# Designing a minibinder for a LacI/GalR-like sensor domain

The target is the transcriptional regulator LacI/GalR-like sensor domain-containing protein from Planotetraspora mira.

Target sequence: MPNEEGTKAATNHLADRGCRRIAIVTGRASDDVNMVTRRRCGYLAALAERGIGVDPALLFSLDDASMEAGREAARSLVDSGHEIDGVVAVTDTVALGVLRGLADRGLRVPEDVRLIGFDDIPESGFTVPSLSTVAPDHRWMAERAVELVAQRIRAPLRPTVQYIAPFELMIRESTR

Starting binder: GFNYSFERFLSGLKEELEEYHDKGIISKDILEELRKKLEEEYEEYDSEDPDKFVEFLQETVDNL

All structures and binding changes described here are a computer model's predictions, not experimental observations.

## 1. What happens when glutamate 16 becomes tyrosine and lysine 52 becomes aspartate?

Predicted affinity is essentially unchanged from the reference, the best design so far, which here is the starting binder. In the binder's first helix, Glu16 lies against the target's Val146 and the similarly charged Glu143. Tyrosine removes that repulsion and adds contact with the target's Ala142. Position 52, in the third helix, only grazes the target either way. With no net gain, neither mutation is kept.

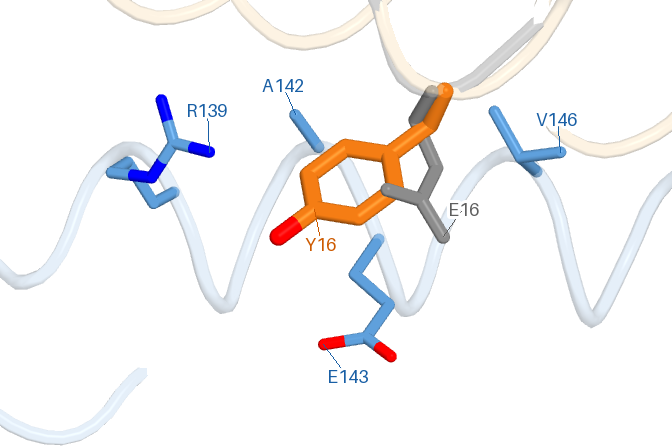
Glutamate 16 to tyrosine near the target's Ala142, Glu143 and Val146, with the old side chain gray, the new one orange and target residues blue. Here and below, any dashes link polar atoms that lie close in one sampled model; the text follows the consensus of the predictions, so the two can differ.

## 2. What does changing glutamine 58 to leucine do?

It is predicted to improve binding. In the third helix, Gln58 rests on the target's Leu148, Arg152 and Thr160, with backbone hydrogen bonds involving Arg152 and Val161. Leucine gives up those bonds and Thr160, but keeps Leu148 and Arg152 and adds Val149. A nonpolar side chain probably suits this greasy stretch of target helix better than an amide. This variant becomes the reference.

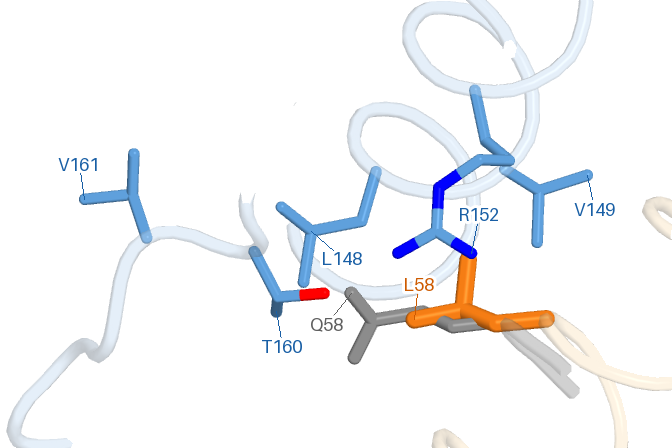
Glutamine 58 to leucine beside the target's Leu148, Val149, Arg152, Thr160 and Val161.

## 3. How does the binder fare with arginine 8 to glycine and aspartate 62 to asparagine?

Predicted affinity falls sharply, and the model finds no reliable bound arrangement. In the reference, Arg8 in the first helix leans on the target's His138, while Asp62 in the third forms a salt bridge with the target's Arg152. Glycine removes a side chain and can loosen a helix, and asparagine lacks the bridge's charge. Either or both could be responsible, and both are dropped.

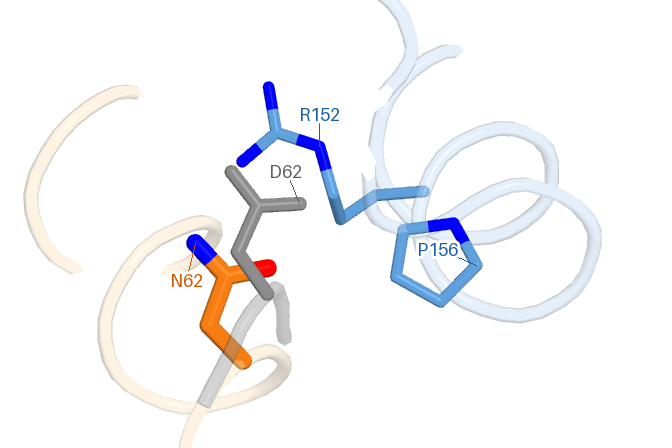
Aspartate 62 to asparagine near the target's Arg152 and Pro156.

## 4. What comes of phenylalanine 9 to glutamate with tyrosine 20 to histidine?

The pair is predicted to impair binding severely, leaving no convincing complex. Both sites are in the first helix: Phe9 covers the target's Met141, Ala142 and Ala145, and Tyr20 covers its Val146, Glu147 and Ala150. A charge and a smaller, more polar ring are probably poor matches for these largely hydrophobic patches, though their effects cannot be separated. The reference stays.

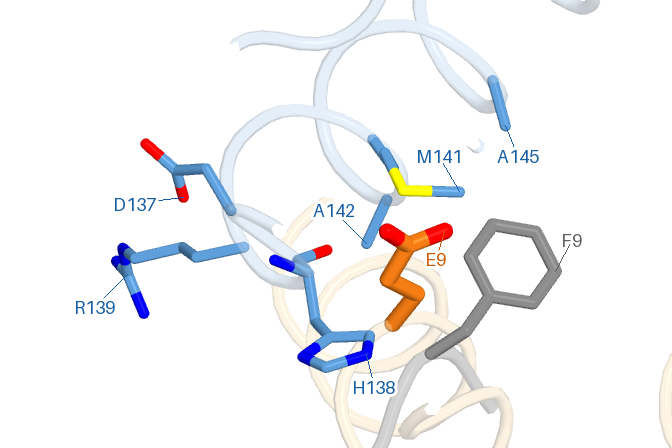
Phenylalanine 9 to glutamate, overlaid on the earlier design's pose, near the target's Met141, Ala142 and Ala145.

## 5. What if phenylalanine 2 becomes tyrosine and leucine 17 becomes serine?

Predicted affinity holds about level. Phe2, in the binder's opening loop, touches the target's Met35, Ala65 and Thr91, whereas tyrosine retains only Ala65. In the first helix, serine barely reaches the target's Val146, which Leu17 sits against. A few other contacts disappear, but the binder's Tyr20 gains a hydrogen bond to the target's Glu147, which may compensate. Neither mutation is carried forward.

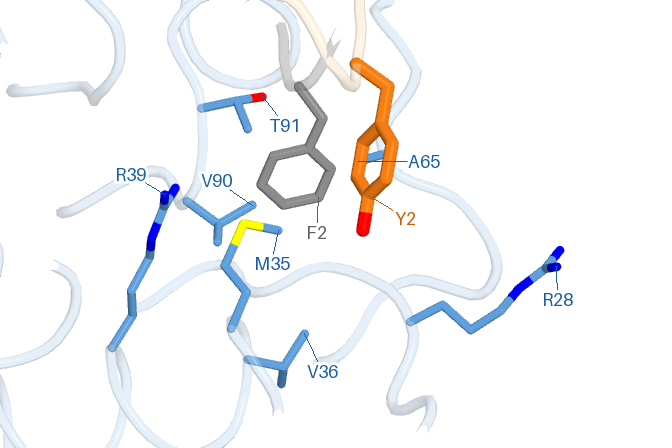
Phenylalanine 2 to tyrosine near the target's Met35, Ala65 and Thr91.

## 6. What is the effect of arginine 8 to glutamate?

Predicted binding hardly shifts. Glutamate lies against the target's His138 as arginine does, despite the reversed charge. This suggests that the contact relies more on the side chain's carbon stem than on a positive tip. The reference keeps Arg8.

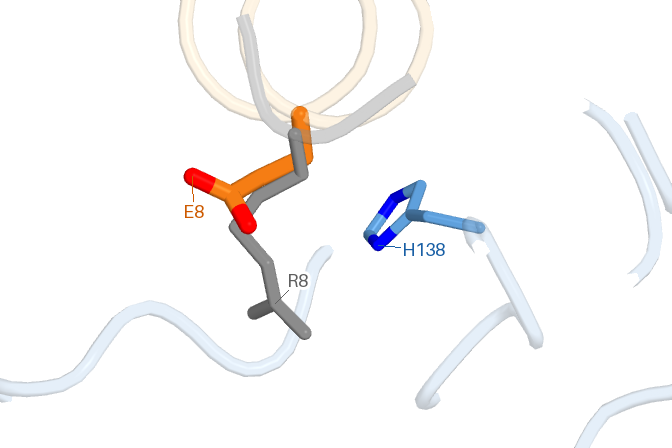
Arginine 8 to glutamate beside the target's His138.

## 7. How about arginine 8 to serine with aspartate 46 to histidine?

Here predicted affinity falls. Serine still touches the target's His138, though it has less surface to offer. Histidine, in the loop before the third helix, removes a like-charge pairing with the target's Asp31 but makes no lasting contact, and the binder's Asp49 now approaches the target's Asp32. The shorter side chain or the new repulsion might explain the loss, but neither mutation is isolated. Both are discarded.

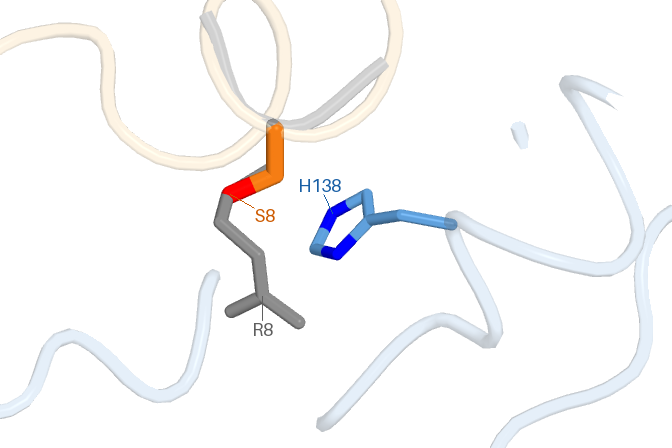
Arginine 8 to serine beside the target's His138.

## 8. What does phenylalanine 2 to tyrosine do alone?

It leaves predicted affinity about where it was. This time the tyrosine has no consistent contact with the target, giving up Met35, Ala65 and Thr91. Since that costs so little, this loop position seems to be a minor part of the interface. Phe2 remains.

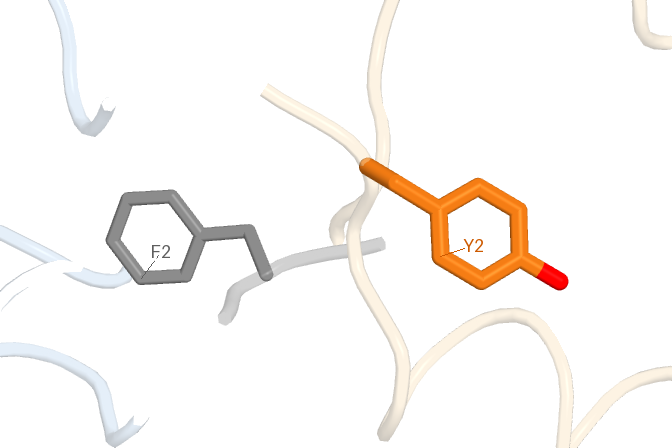
Phenylalanine 2 to tyrosine, with the old binder overlaid on the new pose and no target residue close enough to draw.

## 9. What follows from serine 5 to proline and glutamate 48 to aspartate?

The model predicts no real change in binding. Near the start of the first helix, where proline is most easily accommodated, Ser5 hydrogen-bonds to the target's Asp119 and His138. Proline instead nestles against both and against Ile121, perhaps trading polar bonds for packing. In the loop, Glu48 only brushes the target's Asp32 and Met35, and the shorter aspartate loses touch. The reference is retained.

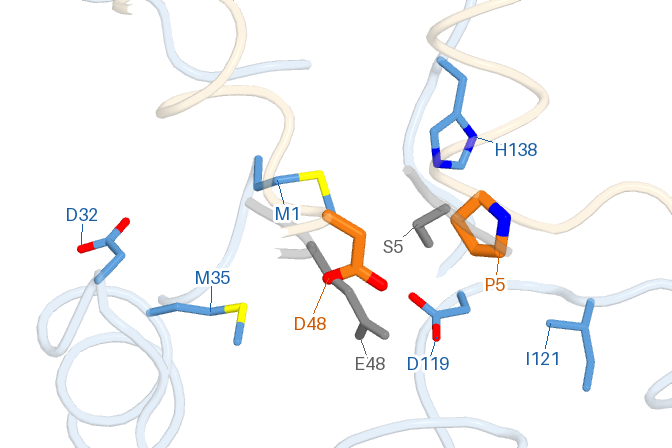
Serine 5 to proline and glutamate 48 to aspartate, with the target's Asp32, Met35, Asp119, Ile121 and His138.

## 10. What happens when leucine 58 becomes aspartate?

Predicted affinity drops steeply. Aspartate forms salt bridges with the target's Arg152 and Arg158, but abandons its Leu148 and Val149, and the binder's Asp62 loses its own bridge to Arg152. The new ion pairs apparently cannot repay those losses. The order here, leucine over glutamine over aspartate, fits a site that rewards nonpolar cover. Leu58 stays.

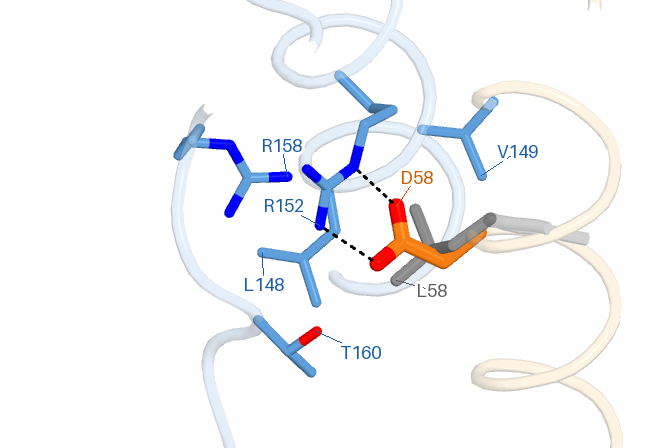
Leucine 58 to aspartate among the target's Leu148, Val149, Arg152, Arg158 and Thr160.

## 11. What does leucine 17 to glycine do?

This mutation is predicted to impair binding. Glycine scarcely touches the target's Val146, and the binder's Leu13 loses contact with that valine too. Serine also gave up most of this position's packing in variant 5 without a net penalty, so glycine's tendency to weaken a helix may matter as well. The reference keeps Leu17.

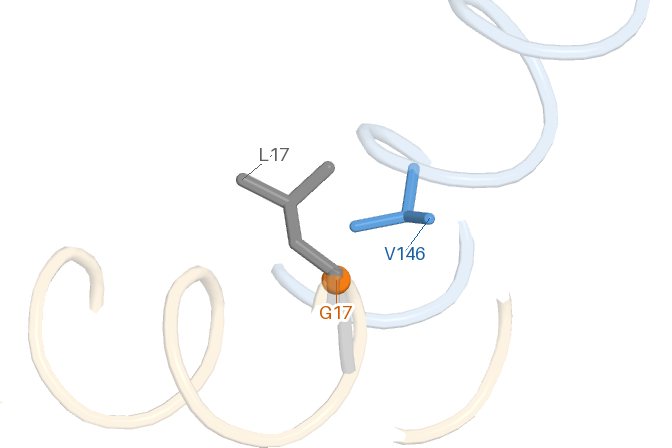
Leucine 17 to glycine beside the target's Val146.

## 12. How does leucine 57 to glutamate play out?

Predicted affinity plunges, and the model cannot place the binder with confidence. Leu57, in the third helix, sits against the target's Val149. Glutamate would probably bury a charge at this hydrophobic contact and might also disturb the packing of the binder's own helices. It is not adopted.

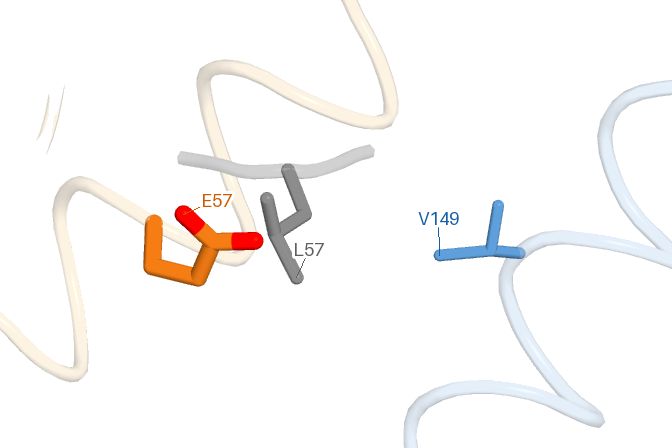
Leucine 57 to glutamate, overlaid on the earlier design's pose, beside the target's Val149.

## 13. What if histidine 21 becomes tyrosine?

Predicted binding is much the same. Neither side chain at this first-helix position makes sustained contact with the target, so the larger ring seems to have nothing to engage. The reference is unchanged.

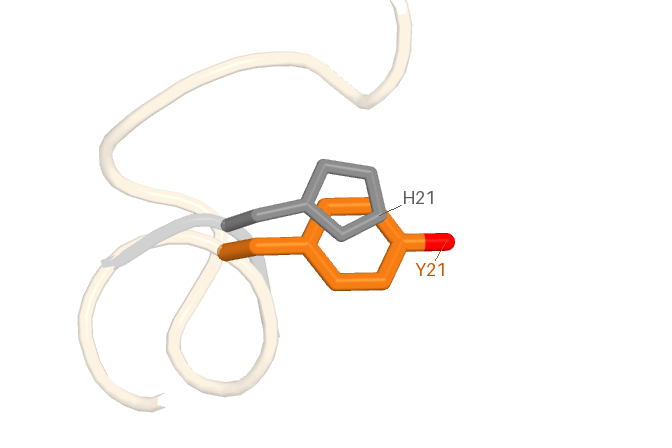
Histidine 21 to tyrosine, with no target residue close enough to draw.

## 14. What is the effect of tyrosine 20 to leucine?

Predicted affinity falls. Tyrosine spans the target's Val146, Glu147 and Ala150, while leucine reaches only Val146, and the binder's Leu13 again slips off that valine. Hydrophobicity alone seems insufficient here, with the reach of the broad ring probably counting too. Tyr20 is retained.

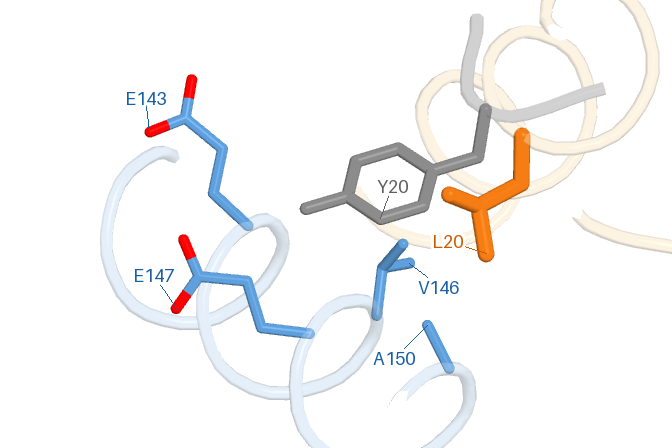
Tyrosine 20 to leucine near the target's Val146, Glu147 and Ala150.

## 15. What does changing glycine 12 to phenylalanine do?

The model predicts improved binding. Gly12, in the first helix, only skims the target's Ala142, whereas the new ring settles against the target's His138 and Arg139. Aromatic rings pair well with both kinds of side chain, and replacing glycine may also steady the helix. This variant is the new reference.

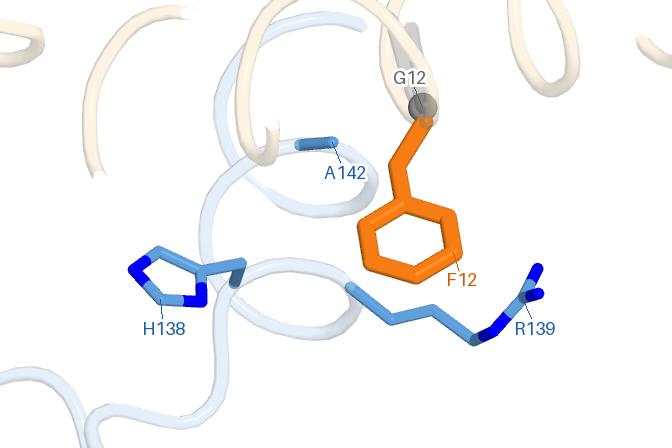
Glycine 12 to phenylalanine near the target's His138, Arg139 and Ala142.

## 16. What comes of arginine 8 to lysine with valine 54 to threonine?

Predicted affinity rises. Both mutations preserve their contacts: Lys8 lies on the target's His138, and Thr54, in the third helix, on its Ala145. The binder's Ser5 also picks up the target's Met1. These small differences do not clearly explain the gain, and neither mutation can be credited alone. Both are kept.

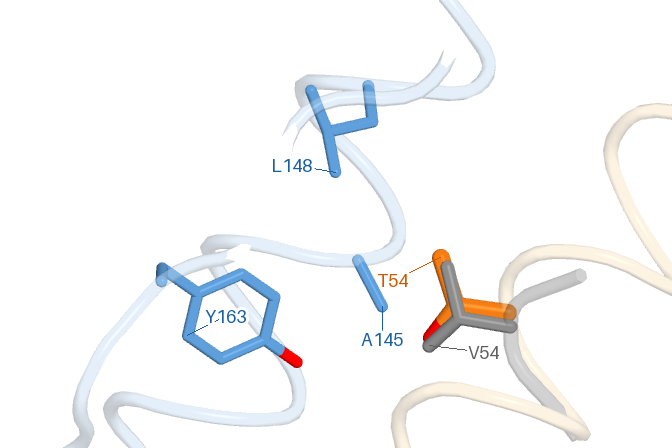
Valine 54 to threonine near the target's Ala145, Leu148 and Tyr163.

## What this target wants from a binder

The best design is variant 16, which carries Lys8, Phe12, Thr54 and Leu58. It has a confidently modelled interface and is predicted to bind far better than the starting binder.

Final binder: GFNYSFEKFLSFLKEELEEYHDKGIISKDILEELRKKLEEEYEEYDSEDPDKFTEFLLETVDNL

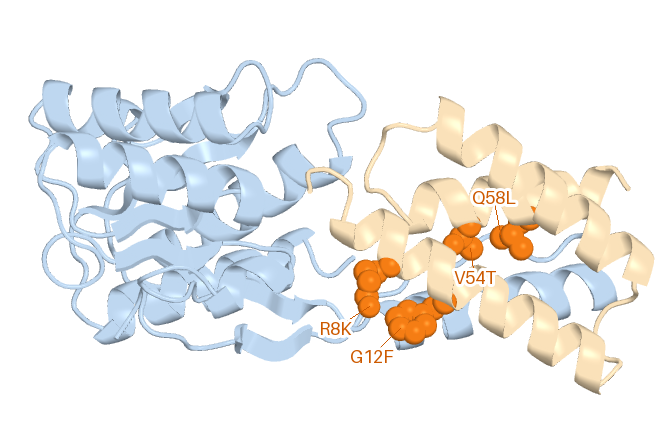
The final complex, with the target pale blue, the binder pale orange and the side chains that differ from the start as orange spheres.

The predictions favor a mostly hydrophobic face, built from the binder's first and third helices, against the target helix running from His138 to Ile153. On the first helix, they favor aromatic rings: Phe12 against the target's His138 and Arg139, Tyr20 across Val146, Glu147 and Ala150, and probably Phe9 over Met141, Ala142 and Ala145. On the third, they favor leucines at 57 and 58 around the target's Val149, and a compact residue at 54 facing Ala145.

Polar residues appear to belong at the edges. The binder's Asp62, paired with the target's Arg152, looks worth keeping, as does a long side chain at position 8, though the evidence for both comes from double mutations. Binder positions 2 and 21 tolerate tyrosine without predicted benefit.

The predictions argue against acidic residues at binder positions 57, 58 and probably 9, against glycine at 17, and against shrinking Tyr20. At position 58, even new salt bridges do not make up for lost hydrophobic packing.